Shaping an antibody against zebrafish TBCC domain-containing protein 1

Let's begin with the surface the antibody covers on TBCC domain-containing protein 1 (tbccd1) from Danio rerio. It is a face of strands with exposed aromatic and polar side chains, bordered by loops. Every structure and outcome here is computed, and none has been confirmed by experiment.

Here is the target: PPGSRLVLMSQVCKQTLAKDSEKLNDVNIKLHRCSEAFIYLLSPLWSVTLDKCRNSTLVLGPVRTSVHIQSCENVRVVCVAGRLTIGGSFNCTIHSLTPTRPLLLPGNASLTLGPFHTQYPTLEDHMASAGLAVVPNLWNQPLLFGV

Here is the starting antibody Fv: VH: QVQLVQSGAEVKKPGASVKVSCKASGYTFTRYYMNWMRQAPGQGLEWMGWIIPILGIATYADKFQGRVTFTLDTSISTAYMELSRLRSDDTAVYYCARDSGFTWEFDYWGQGTLVTVSS VL: DVVMTQSPLSLPVTLGQPASISCRSSQSLVHSDGNTYLHWYLQKPGQSPQLLIYKVSNRDSGVPDRFSGSGSGTDFTLKISRVEAEDVGVYYCMQGTYYPYTFGQGTKLEIK

Co-folded model of the target and the binder:
Amino acid sequence: PPGSRLVLMSQVCKQTLAKDSEKLNDVNIKLHRCSEAFIYLLSPLWSVTLDKCRNSTLVLGPVRTSVHIQSCENVRVVCVAGRLTIGGSFNCTIHSLTPTRPLLLPGNASLTLGPFHTQYPTLEDHMASAGLAVVPNLWNQPLLFGV
Amino acid sequence: QVQLVQSGAEVKKPGASVKVSCKASGYTFTRYYMNWMRQAPGQGLEWMGWIIPILGIATYADKFQGRVTFTLDTSISTAYMELSRLRSDDTAVYYCARDSGFTWEFDYWGQGTLVTVSS
Amino acid sequence: DVVMTQSPLSLPVTLGQPASISCRSSQSLVHSDGNTYLHWYLQKPGQSPQLLIYKVSNRDSGVPDRFSGSGSGTDFTLKISRVEAEDVGVYYCMQGTYYPYTFGQGTKLEIK
Repeated sequence: PPGSRLVLMSQVCKQTLAKDSEKLNDVNIKLHRCSEAFIYLLSPLWSVTLDKCRNSTLVLGPVRTSVHIQSCENVRVVCVAGRLTIGGSFNCTIHSLTPTRPLLLPGNASLTLGPFHTQYPTLEDHMASAGLAVVPNLWNQPLLFGV
Repeated sequence: QVQLVQSGAEVKKPGASVKVSCKASGYTFTRYYMNWMRQAPGQGLEWMGWIIPILGIATYADKFQGRVTFTLDTSISTAYMELSRLRSDDTAVYYCARDSGFTWEFDYWGQGTLVTVSS
Repeated sequence: DVVMTQSPLSLPVTLGQPASISCRSSQSLVHSDGNTYLHWYLQKPGQSPQLLIYKVSNRDSGVPDRFSGSGSGTDFTLKISRVEAEDVGVYYCMQGTYYPYTFGQGTKLEIK
């Protein structure tokens, strides 16, 4: 069933990891302690958590529920997501399409938010299957919480 | 069909900068990575880094960090490599090459651009 | 950085005879995704490099079947079953598993 599986990608270092397999459809992804990595997960996903990643670039297919970025440093994230939450992160850049206000928790510094402008051949189909087709983009309306 | 056409040879003095262009045709420019390599006379190949056209994000080998900049103009399917503070050991043929999907294989290469740095 | 070491560096071969080039990496090239990103290129005199073999053993389109690649982990081999005149040039192995991506020193194949 959707959202029932967790895939942990831990300690990917100095590699490029690219997946566009239907095996990742509606999966929860946790990226943990990845460094100097380039990670492309071009499938419709259920949720994504980035924890303690640094010096890395992530390009995600549309994420039905949430992208949570915590304790990251020098990370660039490109995503379409139902919700976006960022905490404890330094010098990160997030380009997003999200119909909810990005939630900024305590501990962030030097964040850059920008609009989503990425494309790939099956993006529109993936956005539809994630329930994110034809939604407004609130990337520039962050909400500070707990600060 | 797929072609990468680079700008012409350049002669530069130490301390100057050079900007090499690489115009792509025959494929969707934003679907592939553009890589830059160089080859000093009589020497082997050296990877300098890549740029991801869809994101405009560049990665540089540590050796070139701080001296090289990759840019692109997607409206004309062209990638650029600029190398600053040139030294005589930067004399080389510079190549652009397309990364074939996510396999890090360079399936198409530009013809090369000779950059000569001499006093 | 991953060091790629080729041997021999110079390879004179009689036309029609086999040739073999060795490539060794300073660490395993097995990626976290299970693939091994070891590639072979040929640079003919006066030309840009051209892809021959990708991911250890897969021939690129249009590459004659006299070329084959093998190996695993840290040790890889490119073989030419019958060398022809058009095979002259410098052969490079290259790894794409860990950035910075790195090339071997090259093996110059000549007809003697």

Numbering runs sequentially along each chain and follows no antibody scheme. At the outset, the heavy chain covers target Phe38 and Tyr40 and reaches the loop from Thr118 to Pro121, while the light chain lies along target Lys14 to Leu17. Each round is compared with the parent sequence, meaning the best design so far.

Round one makes two replacements, heavy-chain T103K in CDR-H3 and light-chain N35K in CDR-L1. Neither original residue keeps steady contact with the target. The pair is disfavored by the calculation, and the parent stays. The variant cannot be placed reliably on the target, so contacts offer no explanation.

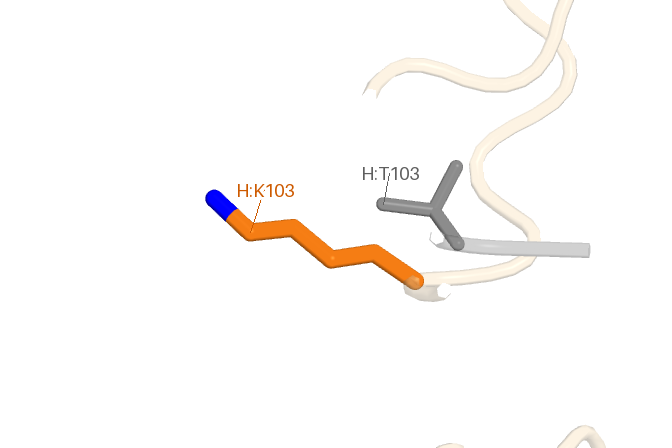
Heavy-chain T103K has no target residue near enough to draw; in these close-ups, old side chains are gray, new ones orange and target residues blue. These views use one predicted model apiece and draw its polar contacts as dashes; the text follows the consensus of the predictions, so the two can differ.

Round two combines heavy-chain Y33A, I54N and S100Y. In CDR-H1, Tyr33 rests against target Tyr40 and hydrogen-bonds to it; in CDR-H2, Ile54 leans on target Thr118 and Gln119; in CDR-H3, Ser100 has no regular partner. The calculation is about indifferent, so we keep the parent. Asn54 bonds to the backbone of target Gln119, but Ala33 and Tyr100 engage nothing, and light-chain Tyr98 loses its bond to target Gln15. Gains and losses may cancel.

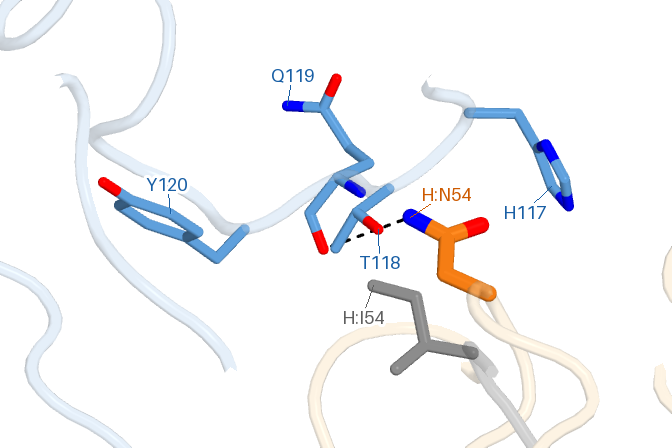
Heavy-chain I54N appears with target His117, Thr118, Gln119 and Tyr120.

Round three pairs heavy-chain L55F with T103K. Leu55, in CDR-H2, sits against target Val59, Val78 and Thr118, while Thr103 makes no lasting contact. This variant is probably disfavored, and it is set aside. Its position on the target is uncertain, and we cannot assign the result to either replacement.

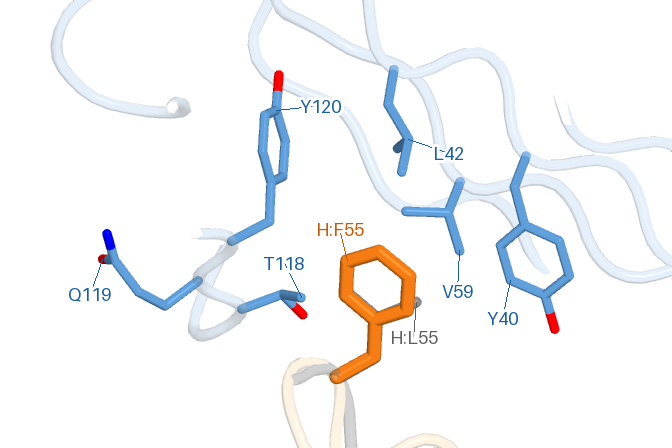
Heavy-chain L55F, with the old binder overlaid on the new pose, is shown beside target Tyr40, Leu42, Val59 and Thr118 to Tyr120.

In round four, CDR-H2 receives heavy-chain I57T and T59K. Ile57 lies against target Arg76, and Thr59 against target Phe38. The calculation disfavors the combination, leaving the parent in place. No dependable arrangement of the complex emerges, so the cause stays open.

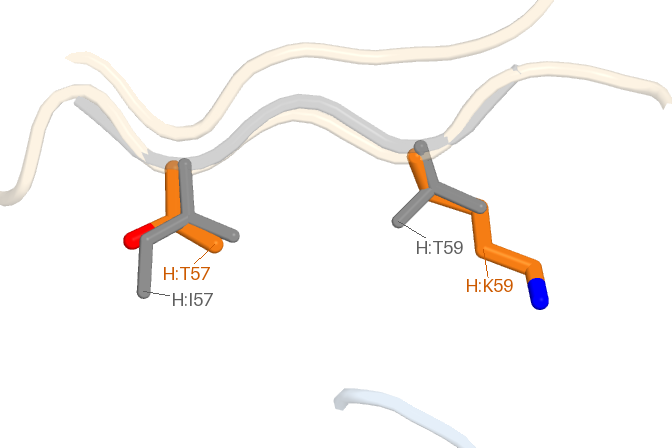
Heavy-chain I57T and T59K are shown with the old binder overlaid on the new pose and no target residue in drawing range.

Round five brings together heavy-chain Y33A, I52S, L55F and T59K with light-chain N35K. On the heavy chain, Tyr33 and the CDR-H2 residue Ile52 both touch target Tyr40, Leu55 meets target Val59, Val78 and Thr118, and Thr59 meets target Phe38. Light-chain Asn35 has no steady partner. This set is strongly favored by the calculation, and all five replacements enter the parent sequence.

Heavy-chain Ala33 now leaves target Tyr40, and Ser52 only grazes it. Heavy-chain Phe55 covers target Val59 and Thr118, Lys59 lies on target Phe38, and Ile57 moves from target Arg76 to that same ring. Light-chain Tyr99 gains a hydrogen bond to target Thr16, though its neighbor Tyr98 loses one to target Gln15. Perhaps two smaller side chains beside target Tyr40 let the loops settle differently. Only I52S is untried before this round, but that does not separate its effect from the others.

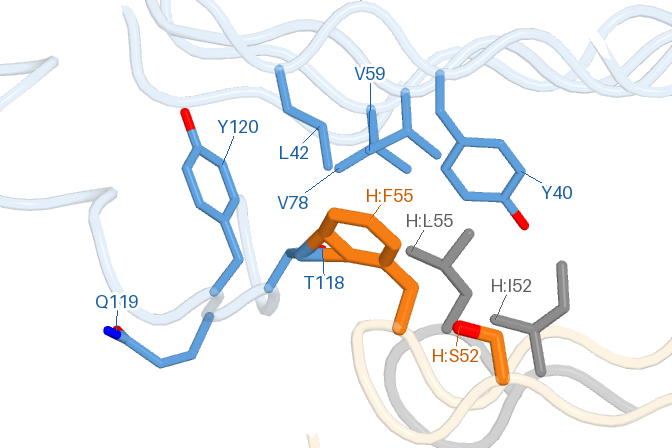
Heavy-chain L55F and I52S appear with target Tyr40, Leu42, Val59, Val78 and Thr118 to Tyr120.

Round six tries light-chain H31T, T97D and Y99N. His31, in CDR-L1, touches target Gln15 and Leu17 and bonds to the backbone of target Thr16. In CDR-L3, Thr97 brushes target Lys14 and Gln15, while Tyr99 pairs backbones with target Lys14, bonds to Thr16 and rests on Lys14, Gln15 and Phe38. The calculation strongly disfavors this set, and the parent stands. No trustworthy placement results. Losing two well-connected rings is a plausible cause, although the added charge could contribute.

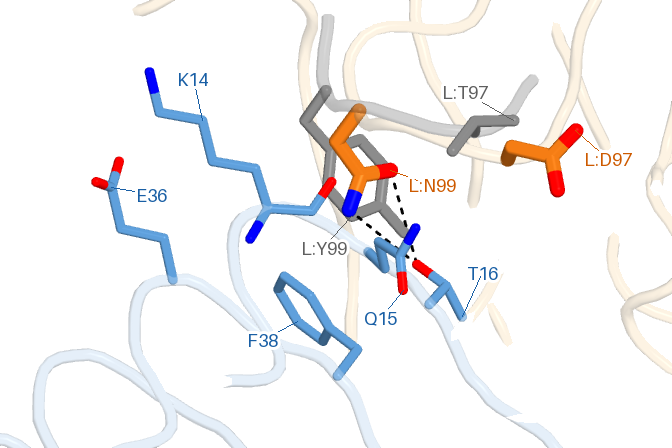
Light-chain Y99N and T97D are drawn with target Lys14, Gln15, Thr16, Glu36 and Phe38.

Round seven makes heavy-chain W50F and F55Q with light-chain H31T and D33Y. In CDR-H2, Trp50 contacts target Phe38, and Phe55 target Val59 and Thr118. In CDR-L1, His31 holds target Gln15 to Leu17, and Asp33 skims target Leu17 and Lys19. The variant is heavily disfavored and is dropped. The complex is too uncertain to read. Shrinking or removing three contacting rings may be costly, and H31T is shared with round six, but no single cause is isolated.

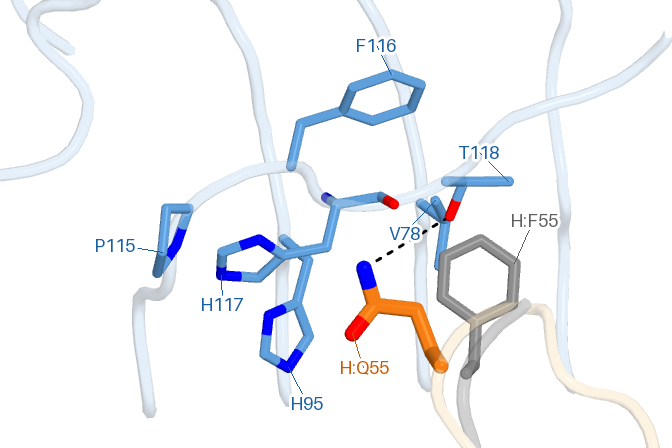
Heavy-chain F55Q, with the old binder overlaid on the new pose, appears near target Val78, His95 and Pro115 to Thr118.

Round eight introduces heavy-chain I57T, A58E, S100Y and T103K. In CDR-H2, Ile57 rests on target Phe38 and Thr57, and Ala58 just reaches target Phe38. Ser100 and Thr103 have no consistent contact. The calculation favors the group, and it becomes the parent sequence.

Heavy-chain Thr57 now hydrogen-bonds to target Tyr40, and the backbone of light-chain Thr97 to target Gln15, while heavy-chain Arg31 leaves target Pro121. Heavy-chain Glu58 remains marginal, and Tyr100 and Lys103 find no steady partner. A small hydroxyl side chain suits the polar tip of a tyrosine, so that bond may help. Yet I57T and T103K both appear in earlier losing combinations, which suggests that any benefit depends on their surroundings.

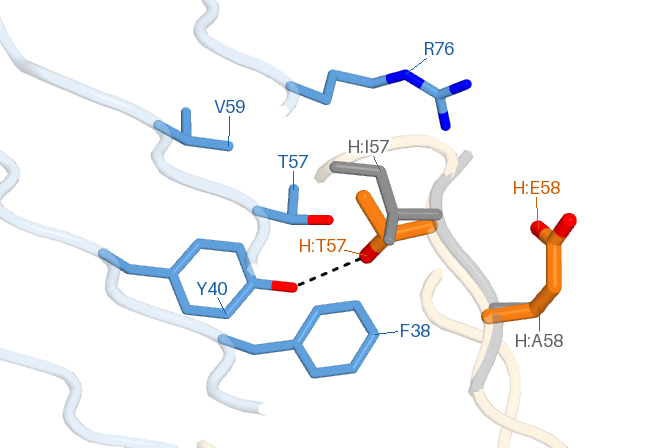
Heavy-chain I57T and A58E are shown with target Phe38, Tyr40, Thr57, Val59 and Arg76.

Round nine applies heavy-chain E58T, K59R and K103T. Glu58 grazes target Phe38, Lys59 lies against it, and Lys103 holds nothing on the target. The result is strongly disfavored by the calculation, so the parent is retained. The new residues make much the same contacts, and heavy-chain Arg31 regains target Pro121, which leaves the drop unexplained. Charge or loop shape might matter.

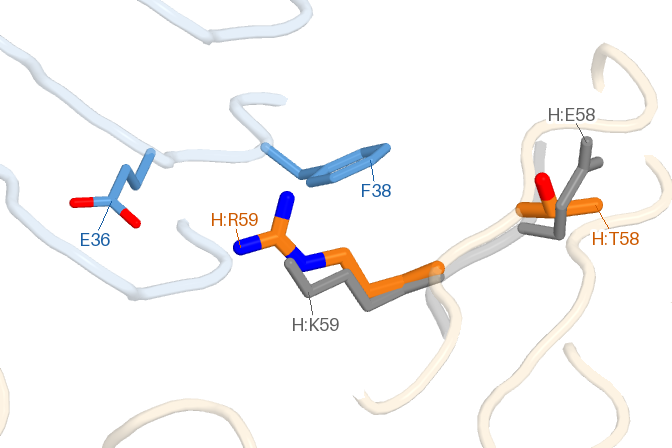
Heavy-chain K59R and E58T appear beside target Glu36 and Phe38.

Round ten is heavy-chain E58D alone, shortening a side chain that hardly reaches target Phe38. The calculation shows no real preference, and Glu58 stays. Aspartate is equally peripheral. Contacts appear elsewhere, including heavy-chain Ile54 with target Tyr120, without evident benefit. Either acid seems acceptable here.

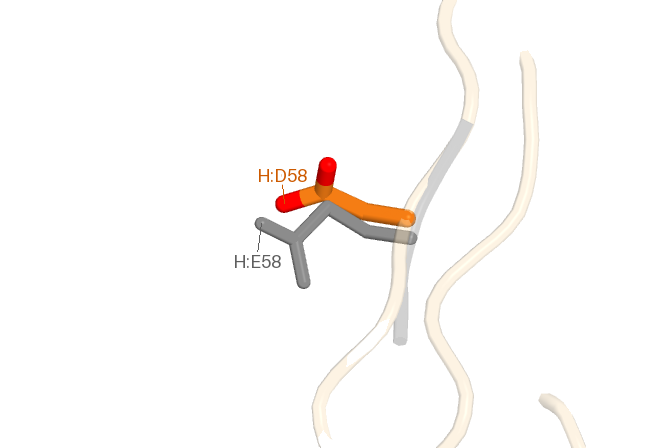
Heavy-chain E58D is shown with no target residue close enough to draw.

Round eleven tests heavy-chain E105Y, at a CDR-H3 position without steady target contact. It comes out roughly level, and the parent is unchanged. The tyrosine finds no partner either. The heavy chain gains contact with target Tyr120 and Pro121, while its Phe102 loses target Tyr40, possibly an even trade.

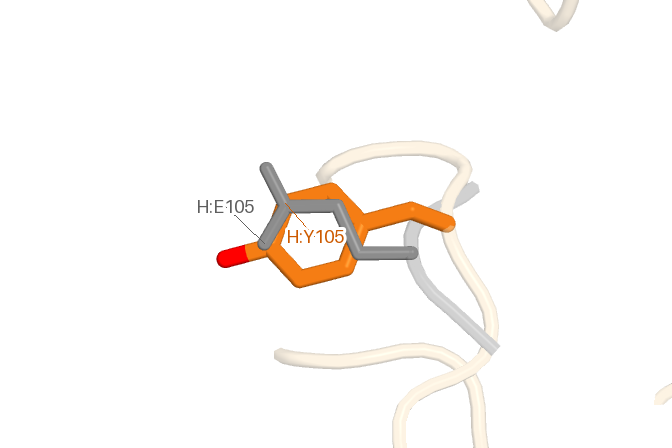
Heavy-chain E105Y is drawn without target residues, as none lies near enough.

Round twelve joins heavy-chain T30S to E58D. Thr30, in CDR-H1, has no regular partner, and Glu58 skims target Phe38. The pair is neither favored nor disfavored, and is not carried forward. Both positions remain at the margins, which may explain the tolerance. A new bond from the backbone of heavy-chain Gly56 to target Arg76 brings no clear advantage.

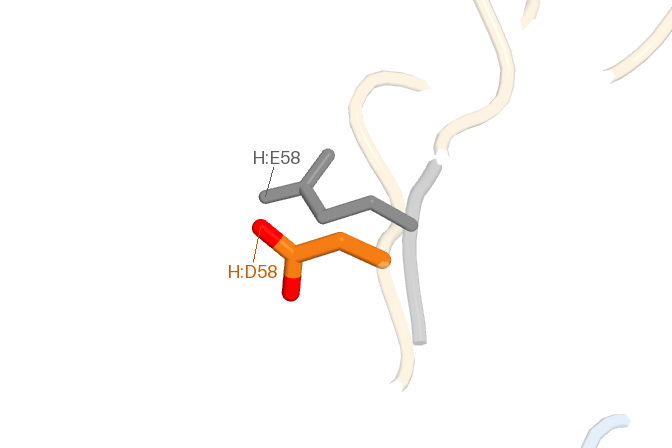
Heavy-chain E58D appears in this variant with no target residue in range.

Round thirteen makes heavy-chain R31Y in CDR-H1, where the parent's arginine has no lasting contact. The outcome is about the same, and Arg31 stays. The new ring rests on target Pro121, and heavy-chain Ile54 pairs backbones with target Gln119, but light-chain Thr97 loses its bond to target Gln15. Aromatic rings often suit proline, so this loop may simply contribute little, or the lost bond may offset the gain.

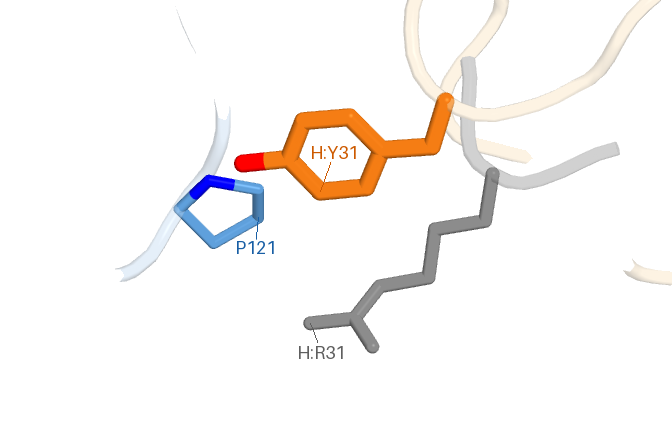
Heavy-chain R31Y is shown with target Pro121.

Round fourteen combines heavy-chain T30S and G56D, in CDR-H1 and CDR-H2, with light-chain G34D in CDR-L1. None of the old residues touches the target steadily. The calculation slightly favors the trio, which joins the parent sequence. Only heavy-chain Asp56 reaches the target, brushing its Arg76. A weak attraction between opposite charges is plausible, though the three effects cannot be separated.

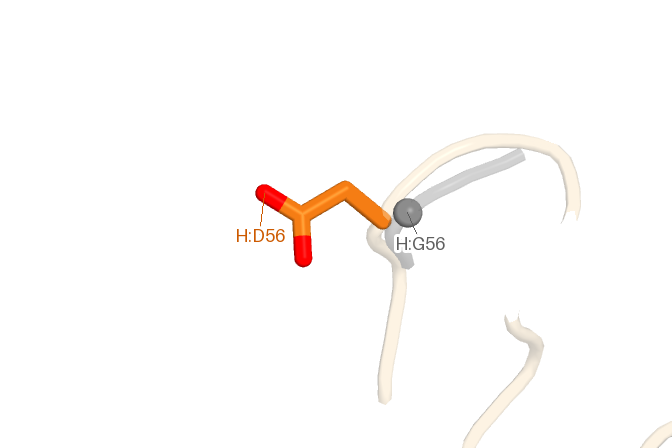
Heavy-chain G56D is pictured with no target residue near enough to include.

Round fifteen tries light-chain Y98D in CDR-L3, where the tyrosine lies against target Lys14. This replacement is disfavored by the calculation, and Tyr98 stays. The aspartate bonds to target Gln15, but light-chain Thr97 loses its own bond there, and heavy-chain Phe55 loses target Val59. You might expect an acid to suit a nearby lysine, yet a ring along the lysine's hydrocarbon stem seems to serve better.

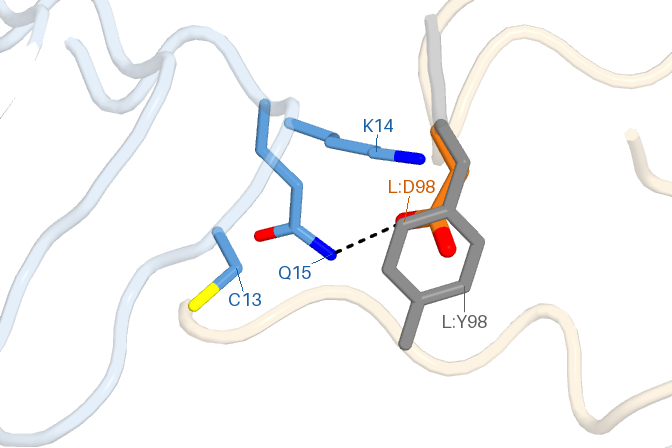
Light-chain Y98D appears with target Cys13, Lys14 and Gln15.

The best design overall is therefore the one from round fourteen: VH: QVQLVQSGAEVKKPGASVKVSCKASGYTFSRYAMNWMRQAPGQGLEWMGWISPIFDTEKYADKFQGRVTFTLDTSISTAYMELSRLRSDDTAVYYCARDYGFKWEFDYWGQGTLVTVSS VL: DVVMTQSPLSLPVTLGQPASISCRSSQSLVHSDDKTYLHWYLQKPGQSPQLLIYKVSNRDSGVPDRFSGSGSGTDFTLKISRVEAEDVGVYYCMQGTYYPYTFGQGTKLEIK

The calculation favors it strongly over the start, and its predicted interface carries moderate confidence.

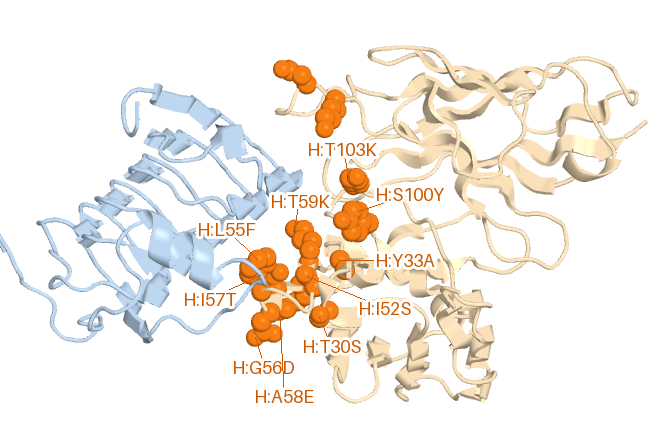
The whole final complex shows the target in pale blue and the binder in pale orange, with side chains that differ from the start as orange spheres.

So what does this target want? Around target Phe38 and Tyr40, the predictions favor rings supported by small side chains. Heavy-chain Trp50 and Lys59 cover target Phe38, heavy-chain Phe55 lies on target Tyr40, Leu42 and Val59, and heavy-chain Thr57 offers that tyrosine a hydrogen bond. Small residues at heavy-chain 33 and 52 belong to this combination, though the evidence comes from grouped replacements. Heavy-chain Phe102 and Trp104 add rings against target Thr16.

Along target Lys14 to Leu17, the predictions favor keeping light-chain His31, Tyr98 and Tyr99, which together supply flat surfaces and hydrogen bonds, with further bonds from light-chain Ser32 and Thr97 to target Gln15. They argue against exchanging those rings for small polar or acidic residues, and against replacing heavy-chain Glu58, Lys59 and Lys103 together. Extra contact with target Gln119 to Pro121 earns little, so the predictions favor protecting the aromatic patch and the neighboring strand first.